# Binding an exposed strand of a Leptospiraceae transcriptional repressor

An exposed β-strand poses a mixed chemical problem: its backbone offers hydrogen bonds, while oily and charged side chains lie close together around it. The target here, a transcriptional repressor from a Leptospiraceae bacterium, presents such a site.

Target sequence: MKAILKLEQLLKDAGLKVTRNRVAVLKLLSVAEKPVNHSDIMQNLPSEKNWDRVTIYRTLSEFEDKSIVKSLHSNNRVKYYELQDSGVKSHGHIVCDSCGKIDCLEGELFPKISSEIKGYKVHNVEVLIRGLCKHCQ

Starting binder, 75 residues: DNELKKIPIYALYETAKALAMAYRKKGVDVDEVEIRIPLDGGKILDFVWREDKNGNSILDVEFKGEKLRIIIPPQ

The predicted pose of the binder on its target:
């Protein structure tokens, strides 16, 4: 219950009206342990509802435009989404170009990057490492 | 002035190389490290590090529509 109120406030802070579709998508993303694609979202939304695929795509696009979520491409074919933390935390992902597995980078390996690049404020730093995981070599 | 000249490219290079080496030590065959930095006004600095088969570092930097490639031989 209180977690849902935080999600609703996130929508309001972004200038979006609180709707059933938006809350449902945010709730799913808030409990996800790693980035999820559109298919994962559709499969995990409450089964009691007939969720329109196009509406969910639009919701994700809105969230990306408002910096509520960020996206990354696995194998350059499929978009994955996760909630955007505030600009306080740098973060990153590592993608296997063979199997498409996405993992989060370990914080201890994430180098410190300046909060400002000459004349510009840095809002966050996004790192993506691509390669082949141990199992796909 | 030239927006690309304001970019601390060598610091980004050292960061990307350190990440690549750290994950290679963990057993990942690292092909590419991208560092993407959203800035004021919707601008994005995009930096990509790759390594060719001769060990050269290939740096691709894009900012405000300007692109720059730098090739650094192995040390």
């Amino acid at each position: 219950m209180k977690a849902i109120l935080k999600l609703e406030q996130l929508l309001k802070d972004a200038g979006l009206k609180v709707t059933r579709n938006r809350v449902a998508v945010l709730k799913l993303l808030s409990v996800a342990e790693k980035p999820v694609n559109h298919s994962d979202i559709m499969q995990n939304l409450p089964s009691e509802k007939n969720w329109d695929r196009v509406t969910i795509y639009r919701t994700l696009s809105e969230f990306e435009d408002k910096s509520i979520v960020k996206s990354l491409h696995s194998n350059n074919r499929v978009k994955y989404y996760e909630l955007q933390d505030s600009g306080v935390k740098s973060h990153g992902h590592i993608v296997c170009d063979s199997c498409g597995k996405i993992d989060c980078l370990e914080g201890e390996l994430f180098p410190k990057i300046s909060s400002e690049i000459k004349g510009y404020k840095v809002h966050n730093v996004e790192v993506l490492i691509r390669g082949l995981c141990k199992h796909c070599q | 002035d030239n927006e690309l000249k304001k970019i601390p490219i060598y610091a980004l290079y050292e960061t990307a190389k350190a990440l690549a080496m750290a994950y290679r030590k963990k057993g990942v065959d690292v092909d590419e490290v991208e560092i993407r930095i959203p800035l004021d006004g919707g601008k994005i600095l995009d930096f990509v590090w790759r390594e060719d088969k001769n060990g050269n570092s290939i740096l691709d930097v894009e900012f405000k529509g300007e692109k720059l490639r730098i090739i650094i031989p192995p040390q």

All structures and changes in binding are computed, not measured. Each trial is compared with the reference, the best design so far. Edits are always to the binder, and residues numbered above 75 are the target's.

## The pairing strand

In what direction, if any, do K6R, E32P, I35K and L39V move binding? Sharply downward, the prediction says. In the reference, binder Glu32 pairs its backbone with target Arg130, and Leu39 rests against Tyr120 and Val122. Proline lacks an amide hydrogen and may disrupt the pairing, but the variant has no reliable pose in which to trace a cause.

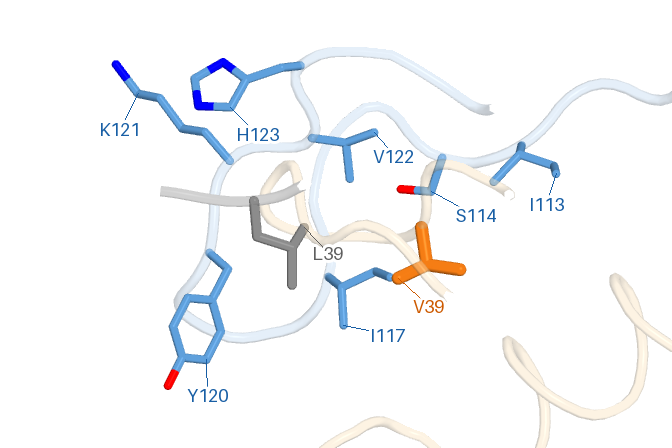
L39V laid onto the earlier pose near Tyr120 and Val122, with the old side chain gray, the new orange and target residues blue. Throughout, dashed lines are the polar contacts of just the one model drawn; the description keeps to bonds found in a majority of the models.

Do D1S, D31L, E34R and P38S raise, lower or preserve binding? They are predicted to raise it, and all four enter the reference. Ser38 makes backbone hydrogen bonds to target His123 and Asn124 that proline did not. Leu31 removes a negative charge beside Asp97 and touches Gly131. Either could explain the gain. Position 34 keeps its backbone bond, and position 1 has no lasting contact.

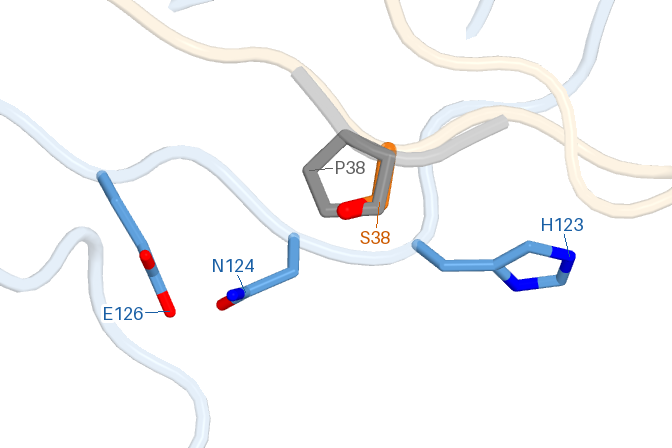
P38S beside target His123, Asn124 and Glu126.

If L31F, R36Y, S38E and K43M are introduced, is binding predicted to drop? No, it stays about level. Phe31 spreads onto target Asp97, Arg130 and Leu132 without evident benefit. Positions 31, 36 and 38 retain their backbone bonds, which may matter more than these side chains.

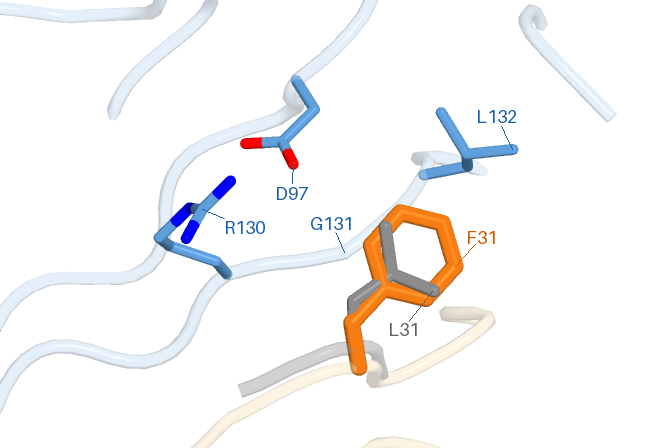
L31F among target Asp97, Arg130, Gly131 and Leu132.

## The helix and flanking contacts

Do L19M and D29K bring stronger binding? No, predicted binding roughly matches the reference. On the binder's helix, Met19 trades target Leu109 for Pro111 and Val127. Position 29 reverses its charge but keeps its backbone bond to Leu132.

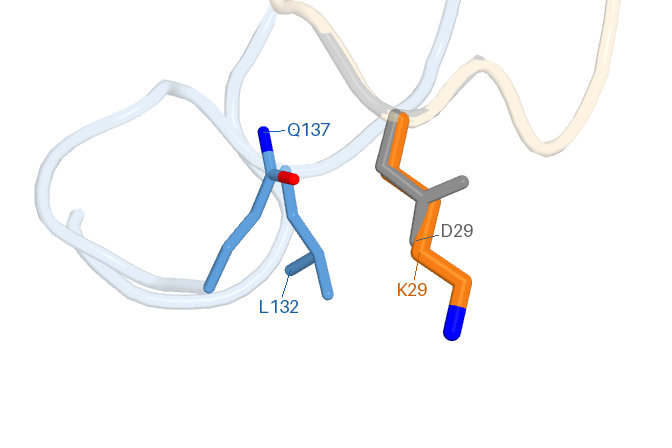
D29K near target Leu132 and Gln137.

How do E3Q, K26R, I35M and I37L affect the bound state? Its modelled stability hardly changes. Arg26 preserves the salt bridge to target Glu106, and Leu37 covers Ile117, Val122 and Val125 as isoleucine does. Met35 gains contact with Val127, while Gln3 loses a hydrogen bond to Tyr120.

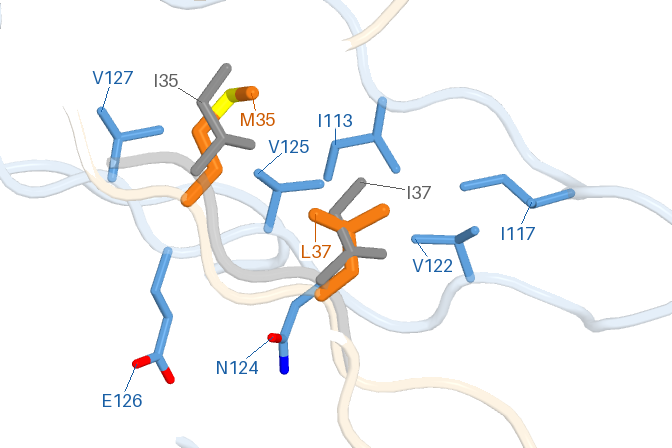
I37L and I35M facing target Ile117, Val122, Val125 and Val127.

Which way, if any, do E3L, K43V, L45F and F63G shift binding? It is expected to stay put. Binder positions 43 and 63 largely release target Tyr120, while Leu3 swaps a hydrogen bond for packing against that ring. The Phe63 contact seems dispensable in this combination.

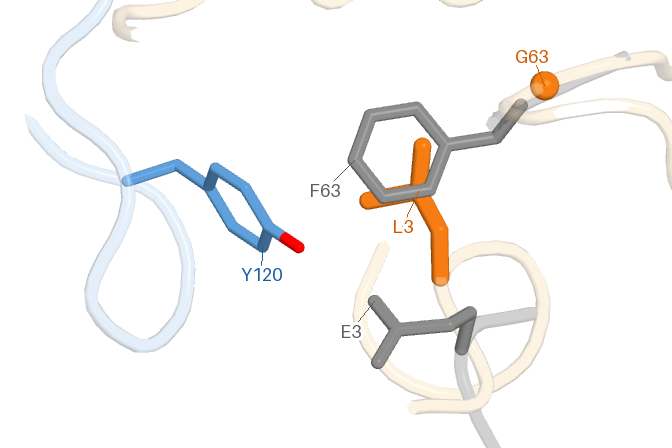
E3L and F63G around target Tyr120.

Is binding raised, lowered or preserved by L19M, Y23I, G27Q and D40E? It is preserved in the prediction. Ile23 keeps target Ile94 and Leu109 but loses Leu105, Ile129 and tyrosine's hydrogen bond to the Glu106 backbone. A new backbone bond from loop residue Gln27 to Lys134 may compensate.

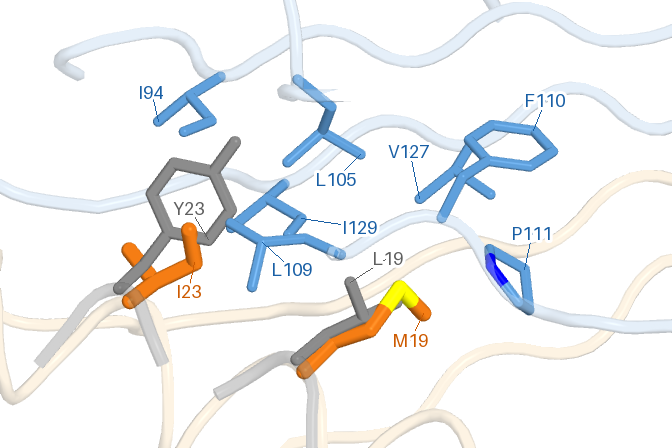
Y23I and L19M near target Ile94, Leu109, Pro111 and Val127.

## Side chains along the strand and helix

Given V33T and R34Q, is binding predicted to fall? No, it holds about steady. Threonine, branched like valine, still lies against target Ile129. Gln34 keeps the backbone bond to Leu128 and adds packing there, so a positive charge at 34 appears unnecessary.

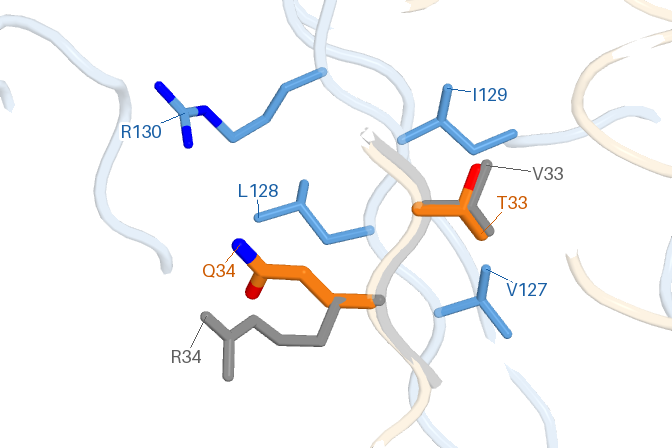
R34Q and V33T alongside target Leu128 and Ile129.

Do L19Q, V28I, L31W and L39K strengthen binding? No, computed binding weakens. Lys39 leaves target Tyr120 and Val122 for His123, and neighbouring Asp40 loses its backbone pairing with Lys121. Gln19 brings a polar group against Leu109 and Phe110. These changes plausibly outweigh the hydrogen bond Trp31 gains to Asp97.

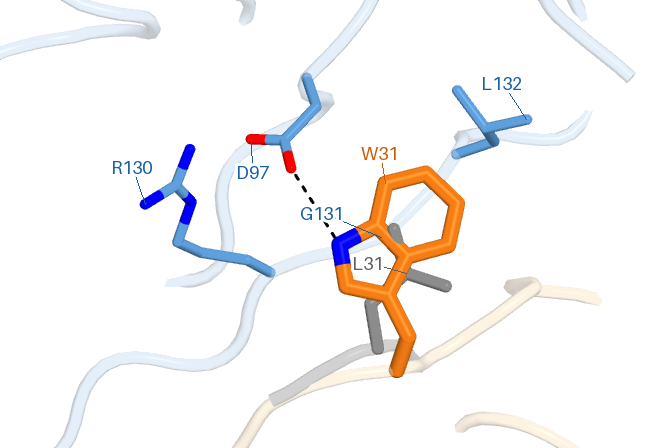
L31W beside target Asp97, Arg130 and Leu132.

What do L19F and V33A do to the bound state? It is predicted to be about as stable. Phe19 reaches beyond target Leu109 to Leu105, Phe110, Val127 and Ile129, while Ala33 and Tyr23 lose their hold on Ile129. The larger side chain may offset the smaller.

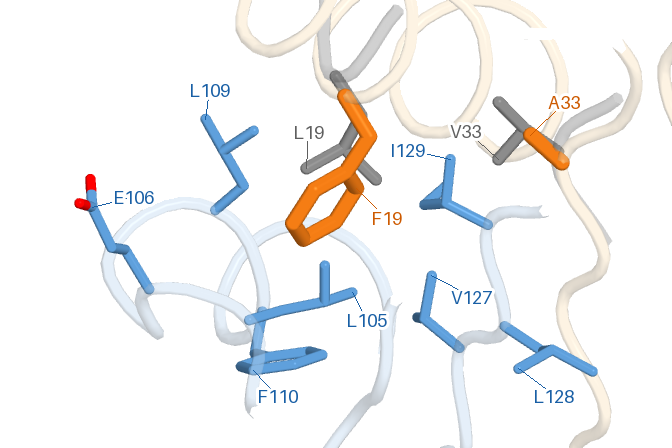
L19F and V33A near target Leu109, Phe110, Val127 and Ile129.

In what direction, if any, do V30W, L31G, E32D and R34M take binding? Downward, by prediction. The backbone bonds survive, but Trp30 only grazes target Ile129, where valine sits closely, and positions 31 and 32 lose packing on Gly131 and Arg130. Flexible glycine may also loosen the strand.

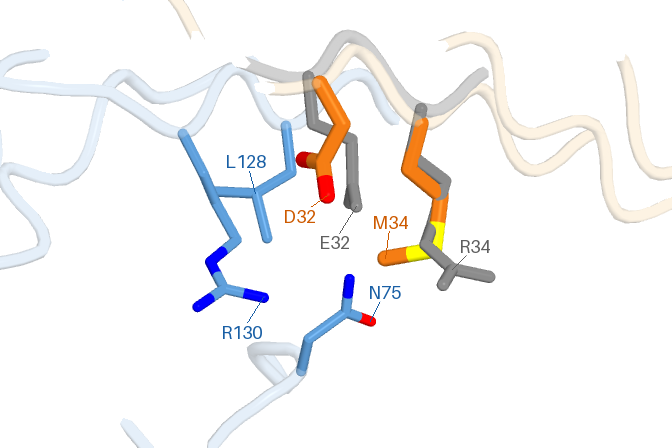
E32D and R34M opposite target Arg130 and Leu128.

Do K5A and T15S raise, lower or preserve binding? They raise predicted binding, and both join the reference. Position 5 has no lasting target contact before or after, and Ser15 touches Pro111 as threonine does. Binder Leu19 gains Ile129 and Glu3 loses its bond to Tyr120, but the contacts do not clearly explain the improvement.

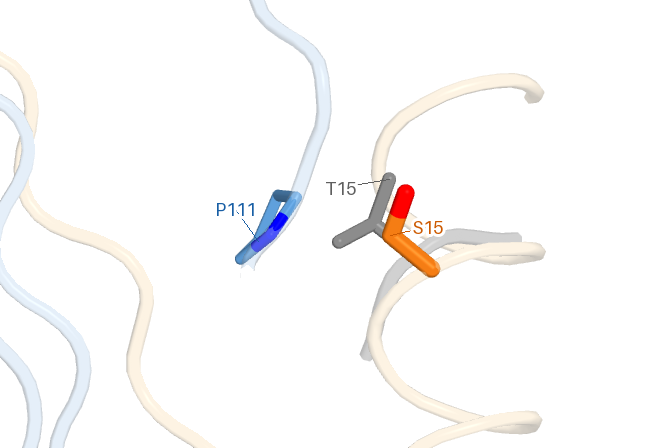
T15S next to target Pro111.

## The strand from Leu132 to Tyr120 of the target

With K17Y, L31K, R34E and S38P, is binding predicted to drop? Yes, it drops. Pro38 keeps the backbone bond to target His123 but loses the one to Asn124, as its missing amide hydrogen would suggest. Lys31 and Glu34 retain their contacts, though their charges could contribute. Tyr17 makes no steady contact.

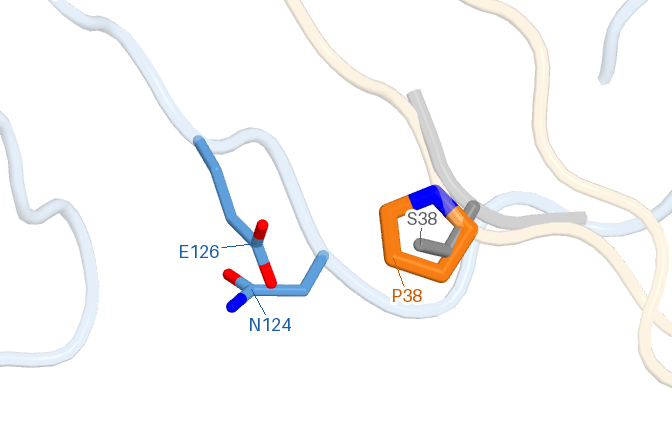
S38P beside target Asn124 and Glu126.

Do D29L and S38P give stronger binding than the reference? No, it is expected to weaken. Leu29 keeps the pairing with target Leu132, whereas Pro38 again forfeits the Asn124 bond. Proline is the likelier cause, although it is not tested alone.

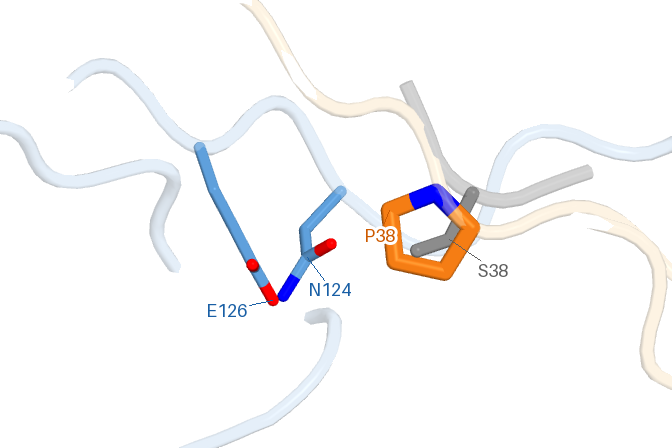
S38P with target Asn124 and Glu126.

How do L31K and R34P affect the bound state? The modelled complex is destabilised. Backbone bonds to target Arg130 and Leu128 persist, so the contacts offer little explanation. Proline may strain the strand, or Lys31 may be poorly placed near the positive Arg130.

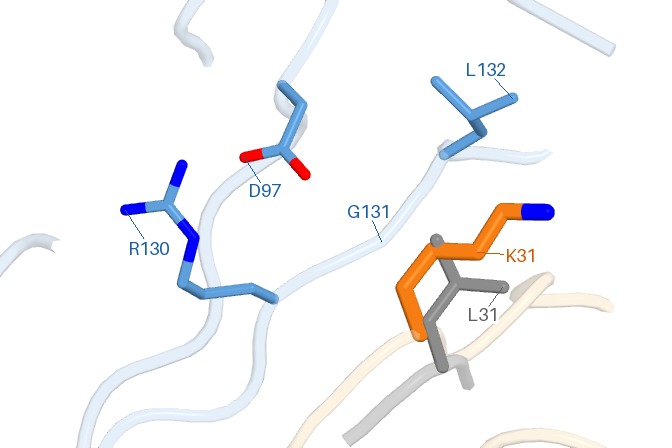
L31K near target Asp97, Arg130 and Gly131.

Which way, if any, do D29M and D40Y move binding? Neither way, the prediction says. Tyr40 gives up packing on target Tyr120 and His123, and Met29 adds packing on Leu132. Both keep their backbone pairing, which may explain the tolerance.

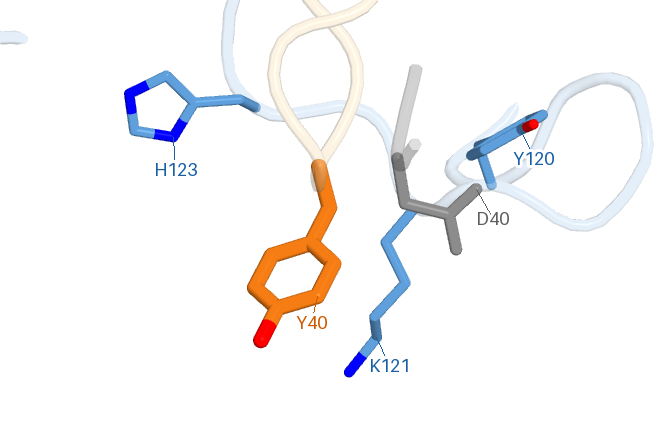
D40Y beside target Tyr120, Lys121 and His123.

Is binding raised, lowered or preserved by K6M and E32D? Computed binding is preserved. Met6 touches target Lys118 as lysine does. Asp32 adds a salt bridge to Arg130, perhaps worth little because water competes for both charges.

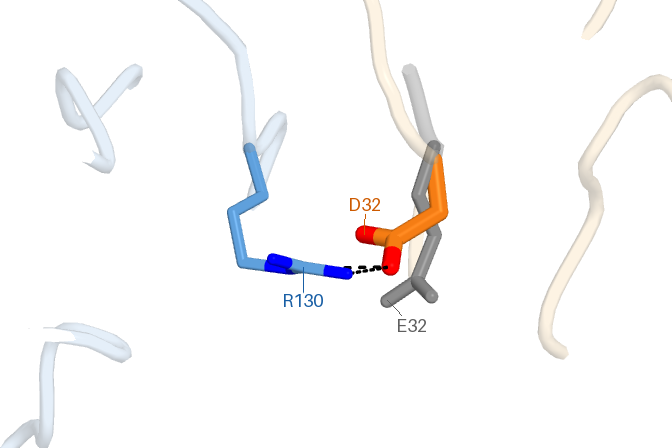
E32D facing target Arg130.

Assuming A5Q, L39F, D40E and L45M, is binding predicted to decline? No, it remains about level. Phe39 holds target Tyr120 and Val122 and extends to Ile117 and Lys121, while binder Ile37 loses Ile117 and Val125. Hydrophobic contact seems merely redistributed.

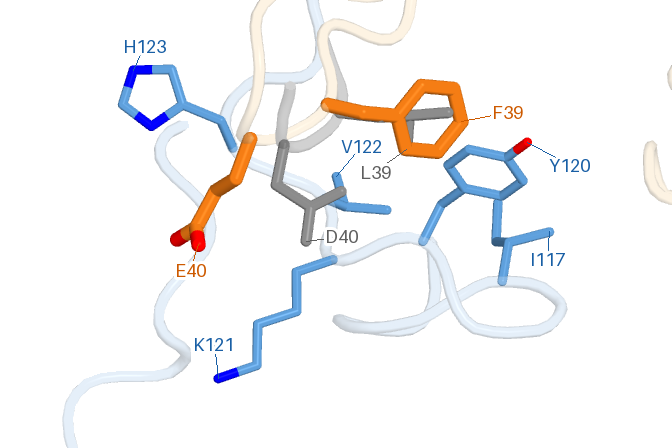
L39F and D40E near target Ile117, Tyr120, Lys121 and Val122.

Do A5Q, K26D, I37S and S38N bring stronger binding? No, predicted binding weakens. Ser37 hydrogen-bonds to the target's Asn124 backbone but abandons Ile113, Ile117, Val122 and Val125, and Asp26 loses the Glu106 salt bridge. Either loss could outweigh the extra bonds from Asn38 to Asn124.

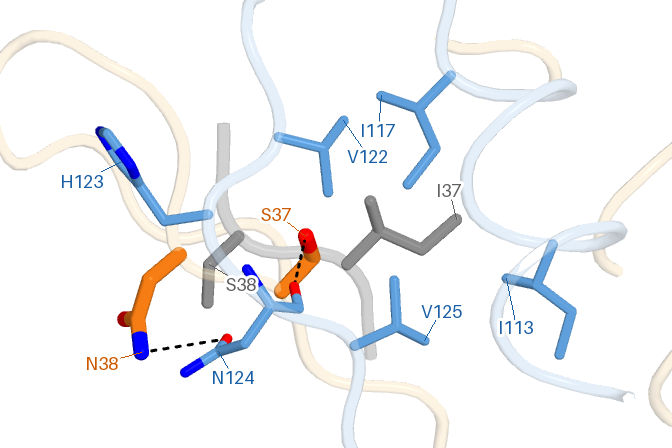
S38N and I37S near target Ile117, Val122, Asn124 and Val125.

## What this target wants from a binder

The best design overall carries D1S, K5A, T15S, D31L, E34R and P38S: SNELAKIPIYALYESAKALAMAYRKKGVDVLEVRIRISLDGGKILDFVWREDKNGNSILDVEFKGEKLRIIIPPQ

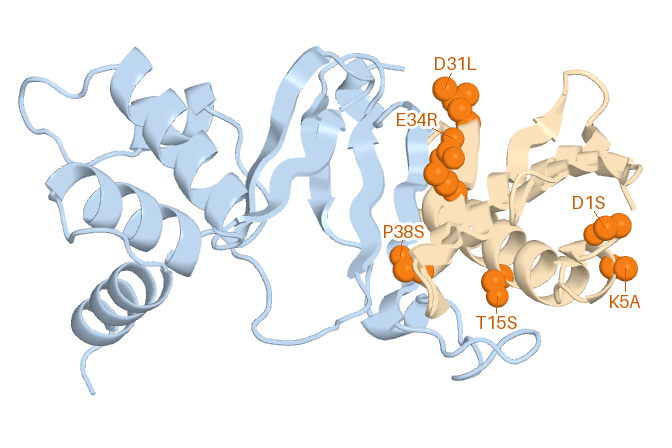
The whole final complex, target pale blue and binder pale orange, with side chains that differ from the start as orange spheres.

The predictions favor a binder strand, positions 29 to 40, whose backbone pairs with the target from Leu132 to Lys121. Position 38 should bond to both His123 and Asn124, as serine and glutamate do. Positions 29, 34, 36 and 40 accept some variety in their side chains.

They also favor hydrophobic support for that strand: valine at 30 against target Ile129, leucine or phenylalanine at 31, isoleucine or leucine at 37 against Ile117 and Val125, and leucine or phenylalanine at 39 against Tyr120 and Val122. On the helix, nonpolar or aromatic residues at 19 and 23 cover the Leu109 region, and lysine or arginine at 26 meets Glu106.

The choices to avoid are proline at 32, 34 or 38, charge or glycine at 31, great bulk at 30, aspartate at 26, and polar residues at 19, 37 or 39. Because edits come in groups, each of these preferences is an inference, and added contacts alone do not reliably improve predicted binding.